# Fitting a helical minibinder to a sigma factor domain

The surface that the binder covers is largely helical, with leucine, valine and aromatic side chains set among arginines and glutamates. It belongs to an RNA polymerase sigma factor 70 region 4 type 2 domain-containing protein from Rathayibacter, and the 63-residue minibinder lays two helices across it. Structures and outcomes alike come from computer predictions of the interface, with nothing measured in a laboratory.

Target sequence: MTPRRVTTIRGATVNAYEGPVAAVGRTQAQQQRELLVGRVLASRGSGLYAYAYRLTLSEGAAGAALQNAVVTLRSGSPKVVDEASALEFARTEIGRAGLERSEPALEIGAAPRLREEDLLRSGFHRRLHALPTLQRQCWLLRHTGRHDMEEIAAILSIPEDAVRSSLAAAASALVEGELAEAEGAE

Starting binder: MSERRRRLYLRLRRVLLILYAPIRKADRDSGFDDDDDDDDDEFDADLMEMLEELMPVVDRKLA

Structure prediction before any mutation:
Amino acid sequence: MTPRRVTTIRGATVNAYEGPVAAVGRTQAQQQRELLVGRVLASRGSGLYAYAYRLTLSEGAAGAALQNAVVTLRSGSPKVVDEASALEFARTEIGRAGLERSEPALEIGAAPRLREEDLLRSGFHRRLHALPTLQRQCWLLRHTGRHDMEEIAAILSIPEDAVRSSLAAAASALVEGELAEAEGAE
Amino acid sequence: MSERRRRLYLRLRRVLLILYAPIRKADRDSGFDDDDDDDDDEFDADLMEMLEELMPVVDRKLA
């Protein structure tokens, strides 16, 4: 075990592991990053959670995606230098983490006497999250994430034609499922 | 045909309203949306856009 060597100069603690300049520079960078993260969360935290919720439709998954983005933001990306770039980074990371989930998280208990609203929501949730991955991701980005076709294509790294066909397929599957349920054919 | 279409439209609208209710609350509680906290036009526009994409599909399936 290598103990940390701590030297106090003018009341400041210096980490001698990496030399004074490198250690001081990293400590200052860490402090600036923490202040930046704090400002972003104070001013934009609810908006980031709303975005995470839009992409997951689950309070638990949204919280997990937001927490992951905060952890990643604190670890220090050289692309993050101000609030605007921090916000963009956090939204991108939330999108990555939130869109990777393939199974719905029900936000309502498993009580067998769910209200009609709960049953409608859980049915639609199930069908949405049972879509093939690309169809589900395009649907969420388009209709809950408020992205246009060009943005979705860039986010998913696919052609716009693939976005359009995925959205069309998702719409067809979701409508067929609701029609079957509405008419009792399921 | 218009009766089946109307019933399915109303069902889809209700399902989407239920789905979007928590999104609407999260958007209103954030400082990210805009400066007008009494304005829900963005939520209504999202709902209408989604219905506009779904209803042509409904029409084809009911034809």

Each design is made from, and compared with, the best one so far, called the reference. At first this is the starting binder. Replacements are always in the binder.

## Methionine in place of Arg11

Arg11, in the first helix, forms salt bridges with target Glu178 and Glu181 and rests against Ala182. With methionine here, the design ranks worse. Met11 keeps only the contact with Ala182, so the likely cost is the lost charge pairing.

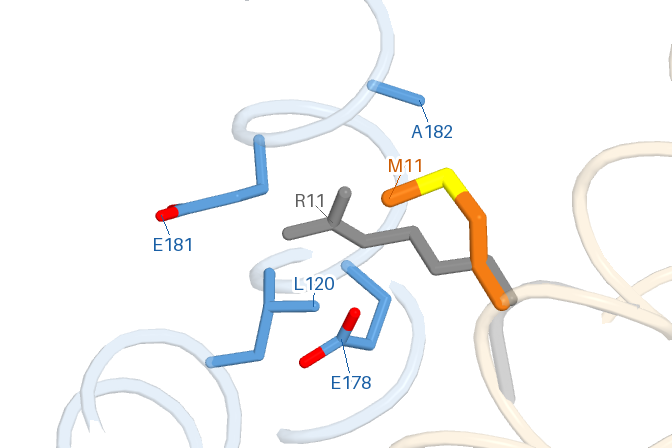
Methionine (orange) in place of binder Arg11 (gray), with target Glu178, Glu181 and Ala182 (blue). Each close-up shows one of several predicted models, with close polar atoms joined by dashes; a bond that most other predictions lack is treated as absent in the text.

## Tryptophan in place of Glu49, asparagine in place of Leu54

In the second helix, Glu49 pairs with target Arg142, while Leu54 lies against target Trp139, Ala171 and Val175. The double replacement ranks far worse. The binder has no reliable predicted placement, and the loss cannot be divided between the two changes.

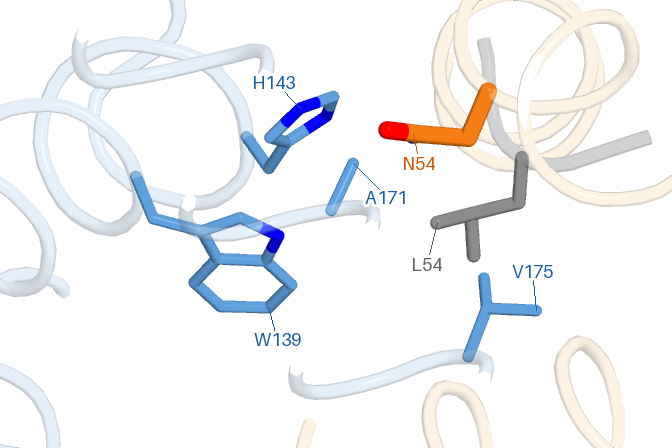
Asparagine in place of binder Leu54, with target Trp139, His143, Ala171 and Val175.

## Alanine in place of Met50, isoleucine in place of Leu62

Met50 and Leu62, both in the second helix, touch target His143 and Leu179 respectively. Together the replacements are predicted to be advantageous, and this design becomes the reference. Ala50 still meets His143, Ile62 only grazes Leu179, and binder Asp46 now packs against target Arg146, though some polar contacts disappear elsewhere. The contacts do not clearly explain the gain, and neither replacement can be credited alone.

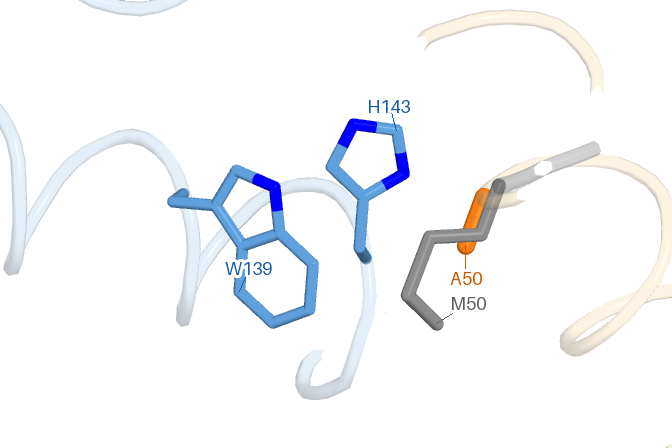
Alanine in place of binder Met50, with target Trp139 and His143.

## Lysine in place of Ile23

Ile23, in the first helix, sits against target Tyr53 and Arg54. Lysine is predicted to be severely damaging. No dependable arrangement of the complex emerges, plausibly because a positive charge now stands beside an arginine where nonpolar packing used to be.

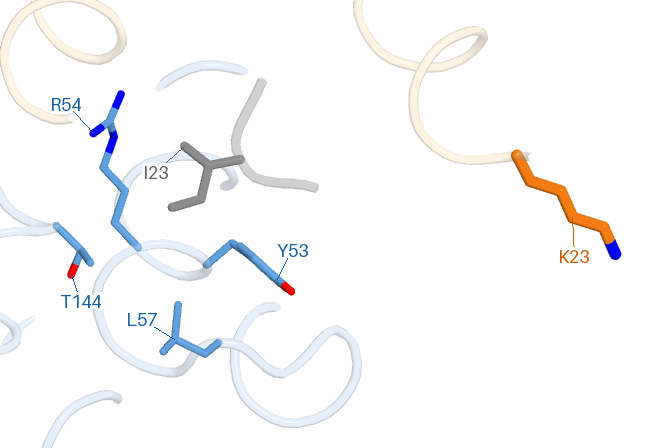
Lysine in place of binder Ile23, overlaid on the earlier pose, with target Tyr53, Arg54 and Leu57.

## Asparagine in place of Leu54

In the reference, Leu54 contacts target Ala171 and Val175. With asparagine as the only change, the design ranks far worse. The binder's position is again uncertain, showing that this replacement can do the harm without tryptophan at position 49. A polar amide probably finds little on this nonpolar patch to repay the loss of its surrounding water.

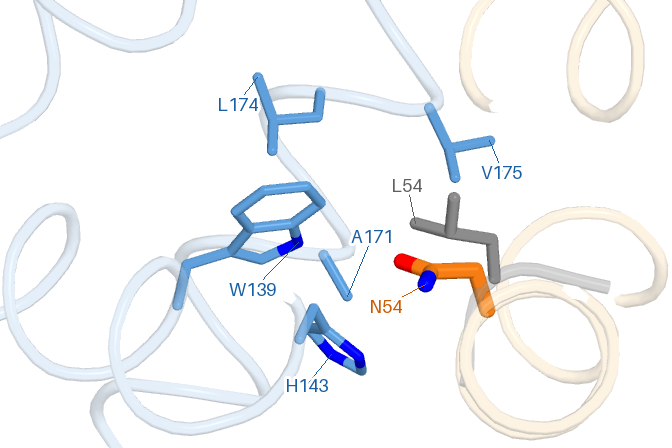
Asparagine in place of binder Leu54, with target Ala171, Leu174 and Val175.

## Glycine in place of Asp46

Asp46, in the second helix, leans on target Arg146 and forms a salt bridge with it. Glycine is predicted to be tolerated, ranking about level with the reference, which stays. Gly46 has no consistent target contact, while binder Leu16 and Ile62 settle against target Trp139 and Leu179 respectively. The salt bridge appears dispensable, or its loss is offset.

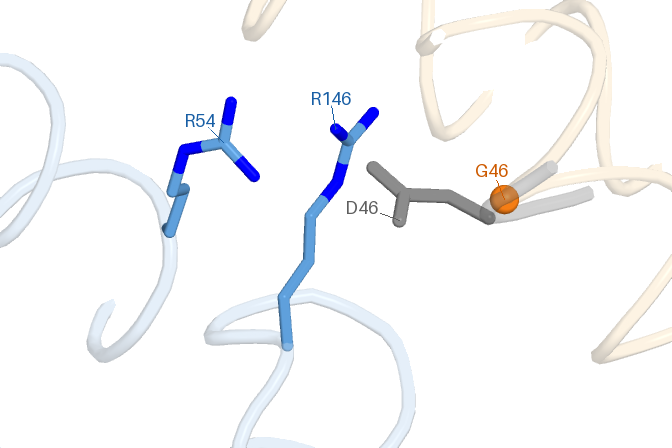
Glycine in place of binder Asp46, with target Arg54 and Arg146.

## Arginine in place of Leu54

Here arginine takes the place of the leucine that covers target Ala171 and Val175. The design ranks far worse, and the prediction finds no convincing placement for it. Taken with asparagine, this suggests that the patch needs a hydrophobic partner and accepts polar groups poorly, charged or not.

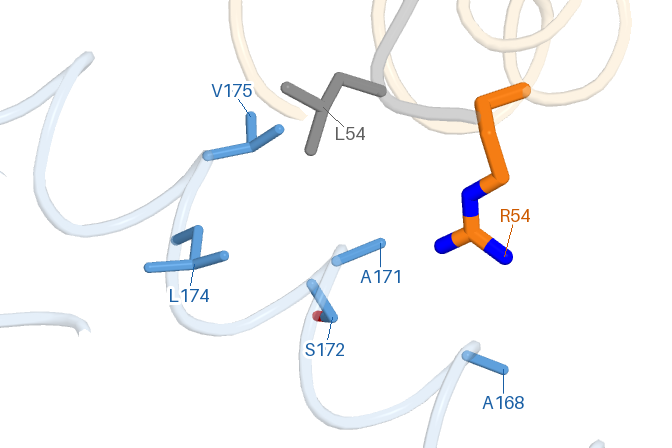
Arginine in place of binder Leu54, overlaid on the earlier pose, with target Ala171, Ser172 and Val175.

## Alanine in place of Pro22, glutamate in place of Ile23

Pro22 and Ile23 both lie against target Tyr53, and Ile23 also meets Arg54. The pair of replacements is predicted to be very damaging. The binder shifts, and neither new residue holds on to Tyr53. Glu23 forms a salt bridge with target Arg54, but binder Asp27 loses its own. Trading partners for that arginine seemingly cannot repay the lost packing, although the two effects are not separated.

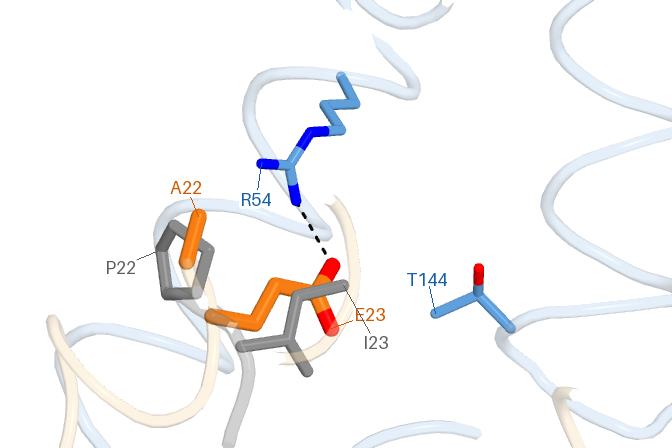
Alanine and glutamate in place of binder Pro22 and Ile23, the old binder overlaid on the new pose, with target Arg54 and Thr144.

## Lysine in place of Leu16, phenylalanine in place of Tyr20

In the first helix, Leu16 brushes target Phe124, while Tyr20 touches target Thr144 and hydrogen-bonds to the backbone of His143. This design ranks far worse. Lys16 finds no lasting partner, and Phe20 keeps Thr144 but lacks the hydroxyl for the hydrogen bond. Among other changes, binder Leu54 leaves target Val175. The added charge, the missing hydroxyl or both could be responsible.

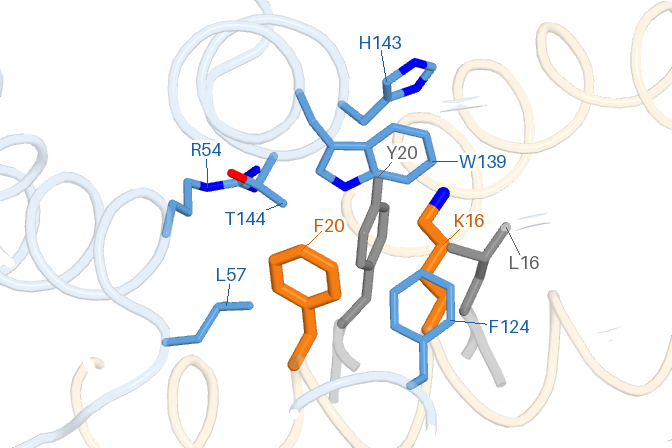
Lysine and phenylalanine in place of binder Leu16 and Tyr20, with target Phe124, Trp139, His143 and Thr144.

## Threonine in place of Leu16

Leu16, with its marginal contact to target Phe124, is now replaced alone. Threonine ranks worse. It makes no regular contact with the target, but so small a change explains little. A smaller, more polar side chain may support the binder's helix or its hydrophobic face less well.

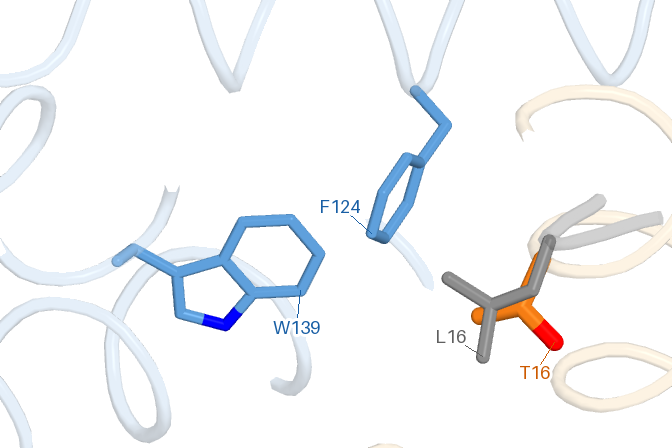
Threonine in place of binder Leu16, with target Phe124 and Trp139.

## Tyrosine in place of Val15

Val15, in the first helix, rests on target Leu120 and Phe124. Tyrosine leaves the ranking about the same and is not carried forward. Tyr15 keeps those contacts and also reaches target Glu178, which suggests room for a larger residue but little reward for filling it.

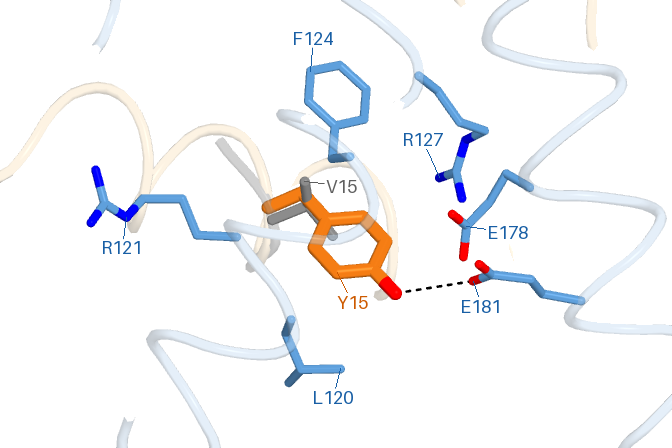
Tyrosine in place of binder Val15, with target Leu120, Phe124 and Glu178.

## Isoleucine in place of Leu16

The leucine that skims target Phe124 is exchanged for its isomer. The replacement is predicted to be tolerated, without displacing the reference. Like threonine, Ile16 has no persistent target contact. Both residues branch next to the backbone, so their different outcomes point to nonpolar bulk as the useful property here.

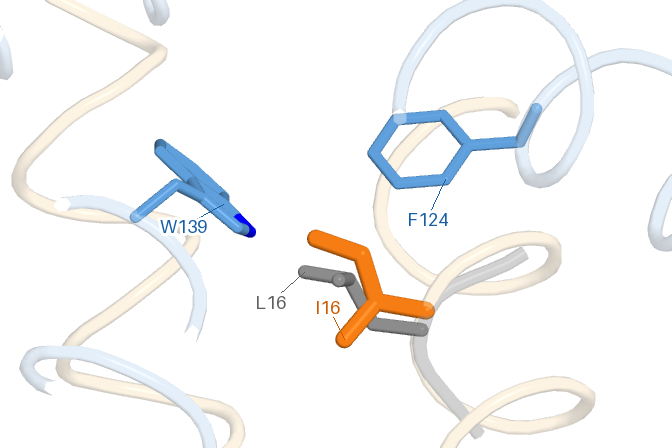
Isoleucine in place of binder Leu16, with target Phe124 and Trp139.

## Lysine in place of Arg4

Arg4, near the start of the first helix, pairs with target Glu183. The lysine design ranks about the same, and the reference is retained. Lys4 keeps the charge without a stable salt bridge, implying that this peripheral pairing contributes little.

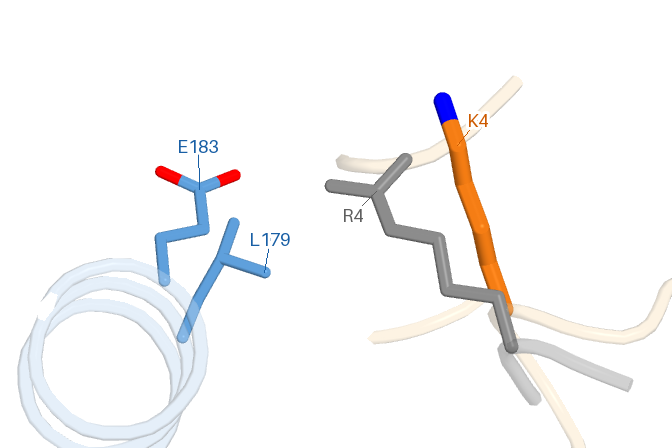
Lysine in place of binder Arg4, with target Leu179 and Glu183.

## Phenylalanine in place of Leu19

Leu19, in the first helix, touches target Leu57 and Phe124. With phenylalanine, the design ranks better and becomes the reference. Phe19 keeps those neighbors and extends to target Leu128, Trp139 and Thr144, so the ring probably fills a largely hydrophobic pocket that leucine only partly occupies. Further along the helix, binder Ile23 gains target Leu57, binder Ala26 gains target Tyr53, and binder Asp27 regains a salt bridge with target Arg146.

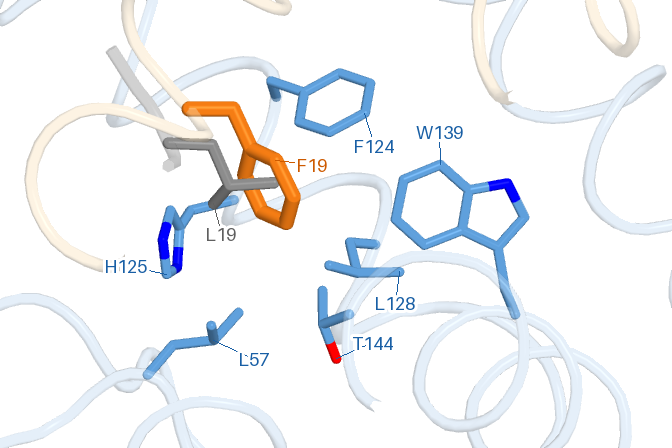
Phenylalanine in place of binder Leu19, with target Leu57, Phe124, Leu128, Trp139 and Thr144.

## Tyrosine in place of Asp46, proline in place of Lys61

Asp46 pairs with target Arg146. Lys61, late in the second helix, hydrogen-bonds to target Ser172, forms a salt bridge with Glu176 and touches Leu179. The combination is predicted to be highly damaging. Tyr46 lies against Arg146 without a salt bridge, and Pro61 keeps none of the lysine's contacts. Because glycine is tolerated at position 46 and proline tends to disrupt helices, Pro61 is the likelier cause, though tyrosine is not ruled out.

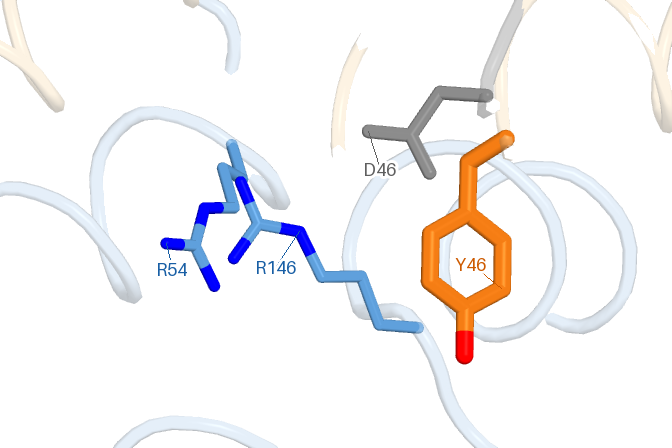
Tyrosine in place of binder Asp46, with target Arg54 and Arg146.

## What the predictions favor on this target

The best design carries phenylalanine in place of Leu19, alanine in place of Met50 and isoleucine in place of Leu62. It ranks far better than the starting binder, and its interface is predicted with confidence.

Final binder: MSERRRRLYLRLRRVLLIFYAPIRKADRDSGFDDDDDDDDDEFDADLMEALEELMPVVDRKIA

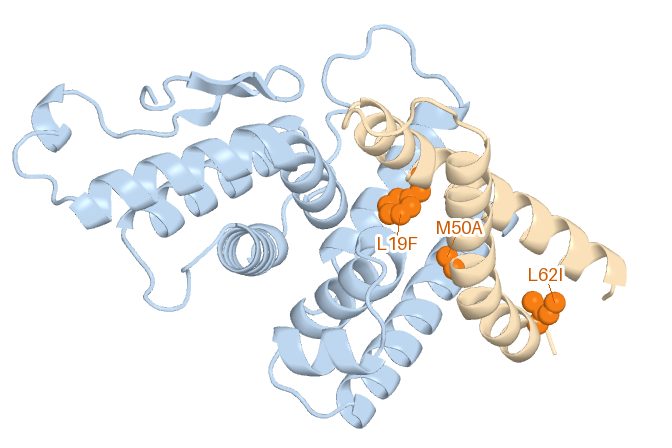
The whole final complex, with the target pale blue, the binder pale orange and the side chains that differ from the start as orange spheres.

The predictions favor hydrophobic anchors on both binder helices: an aromatic ring at position 19 for the pocket around target Phe124 and Trp139, isoleucine at 23 against target Tyr53 and Arg54, and leucine at 54 over target Ala171 and Val175. Position 16 does best with leucine or isoleucine despite scant target contact. Ala50 and Ile62 are supported only as a pair.

Around these anchors, the predictions favor arginine at binder position 11, facing target Glu178. Binder Tyr20, Pro22, Glu49 and Lys61 are prudent to keep, although the evidence comes only from double replacements. There is more freedom at positions 4, 15 and 46, which accept lysine, tyrosine and glycine respectively. The changes to avoid are polar or charged side chains at 16, 23 and 54, even where a new salt bridge is on offer, and probably proline in the second helix.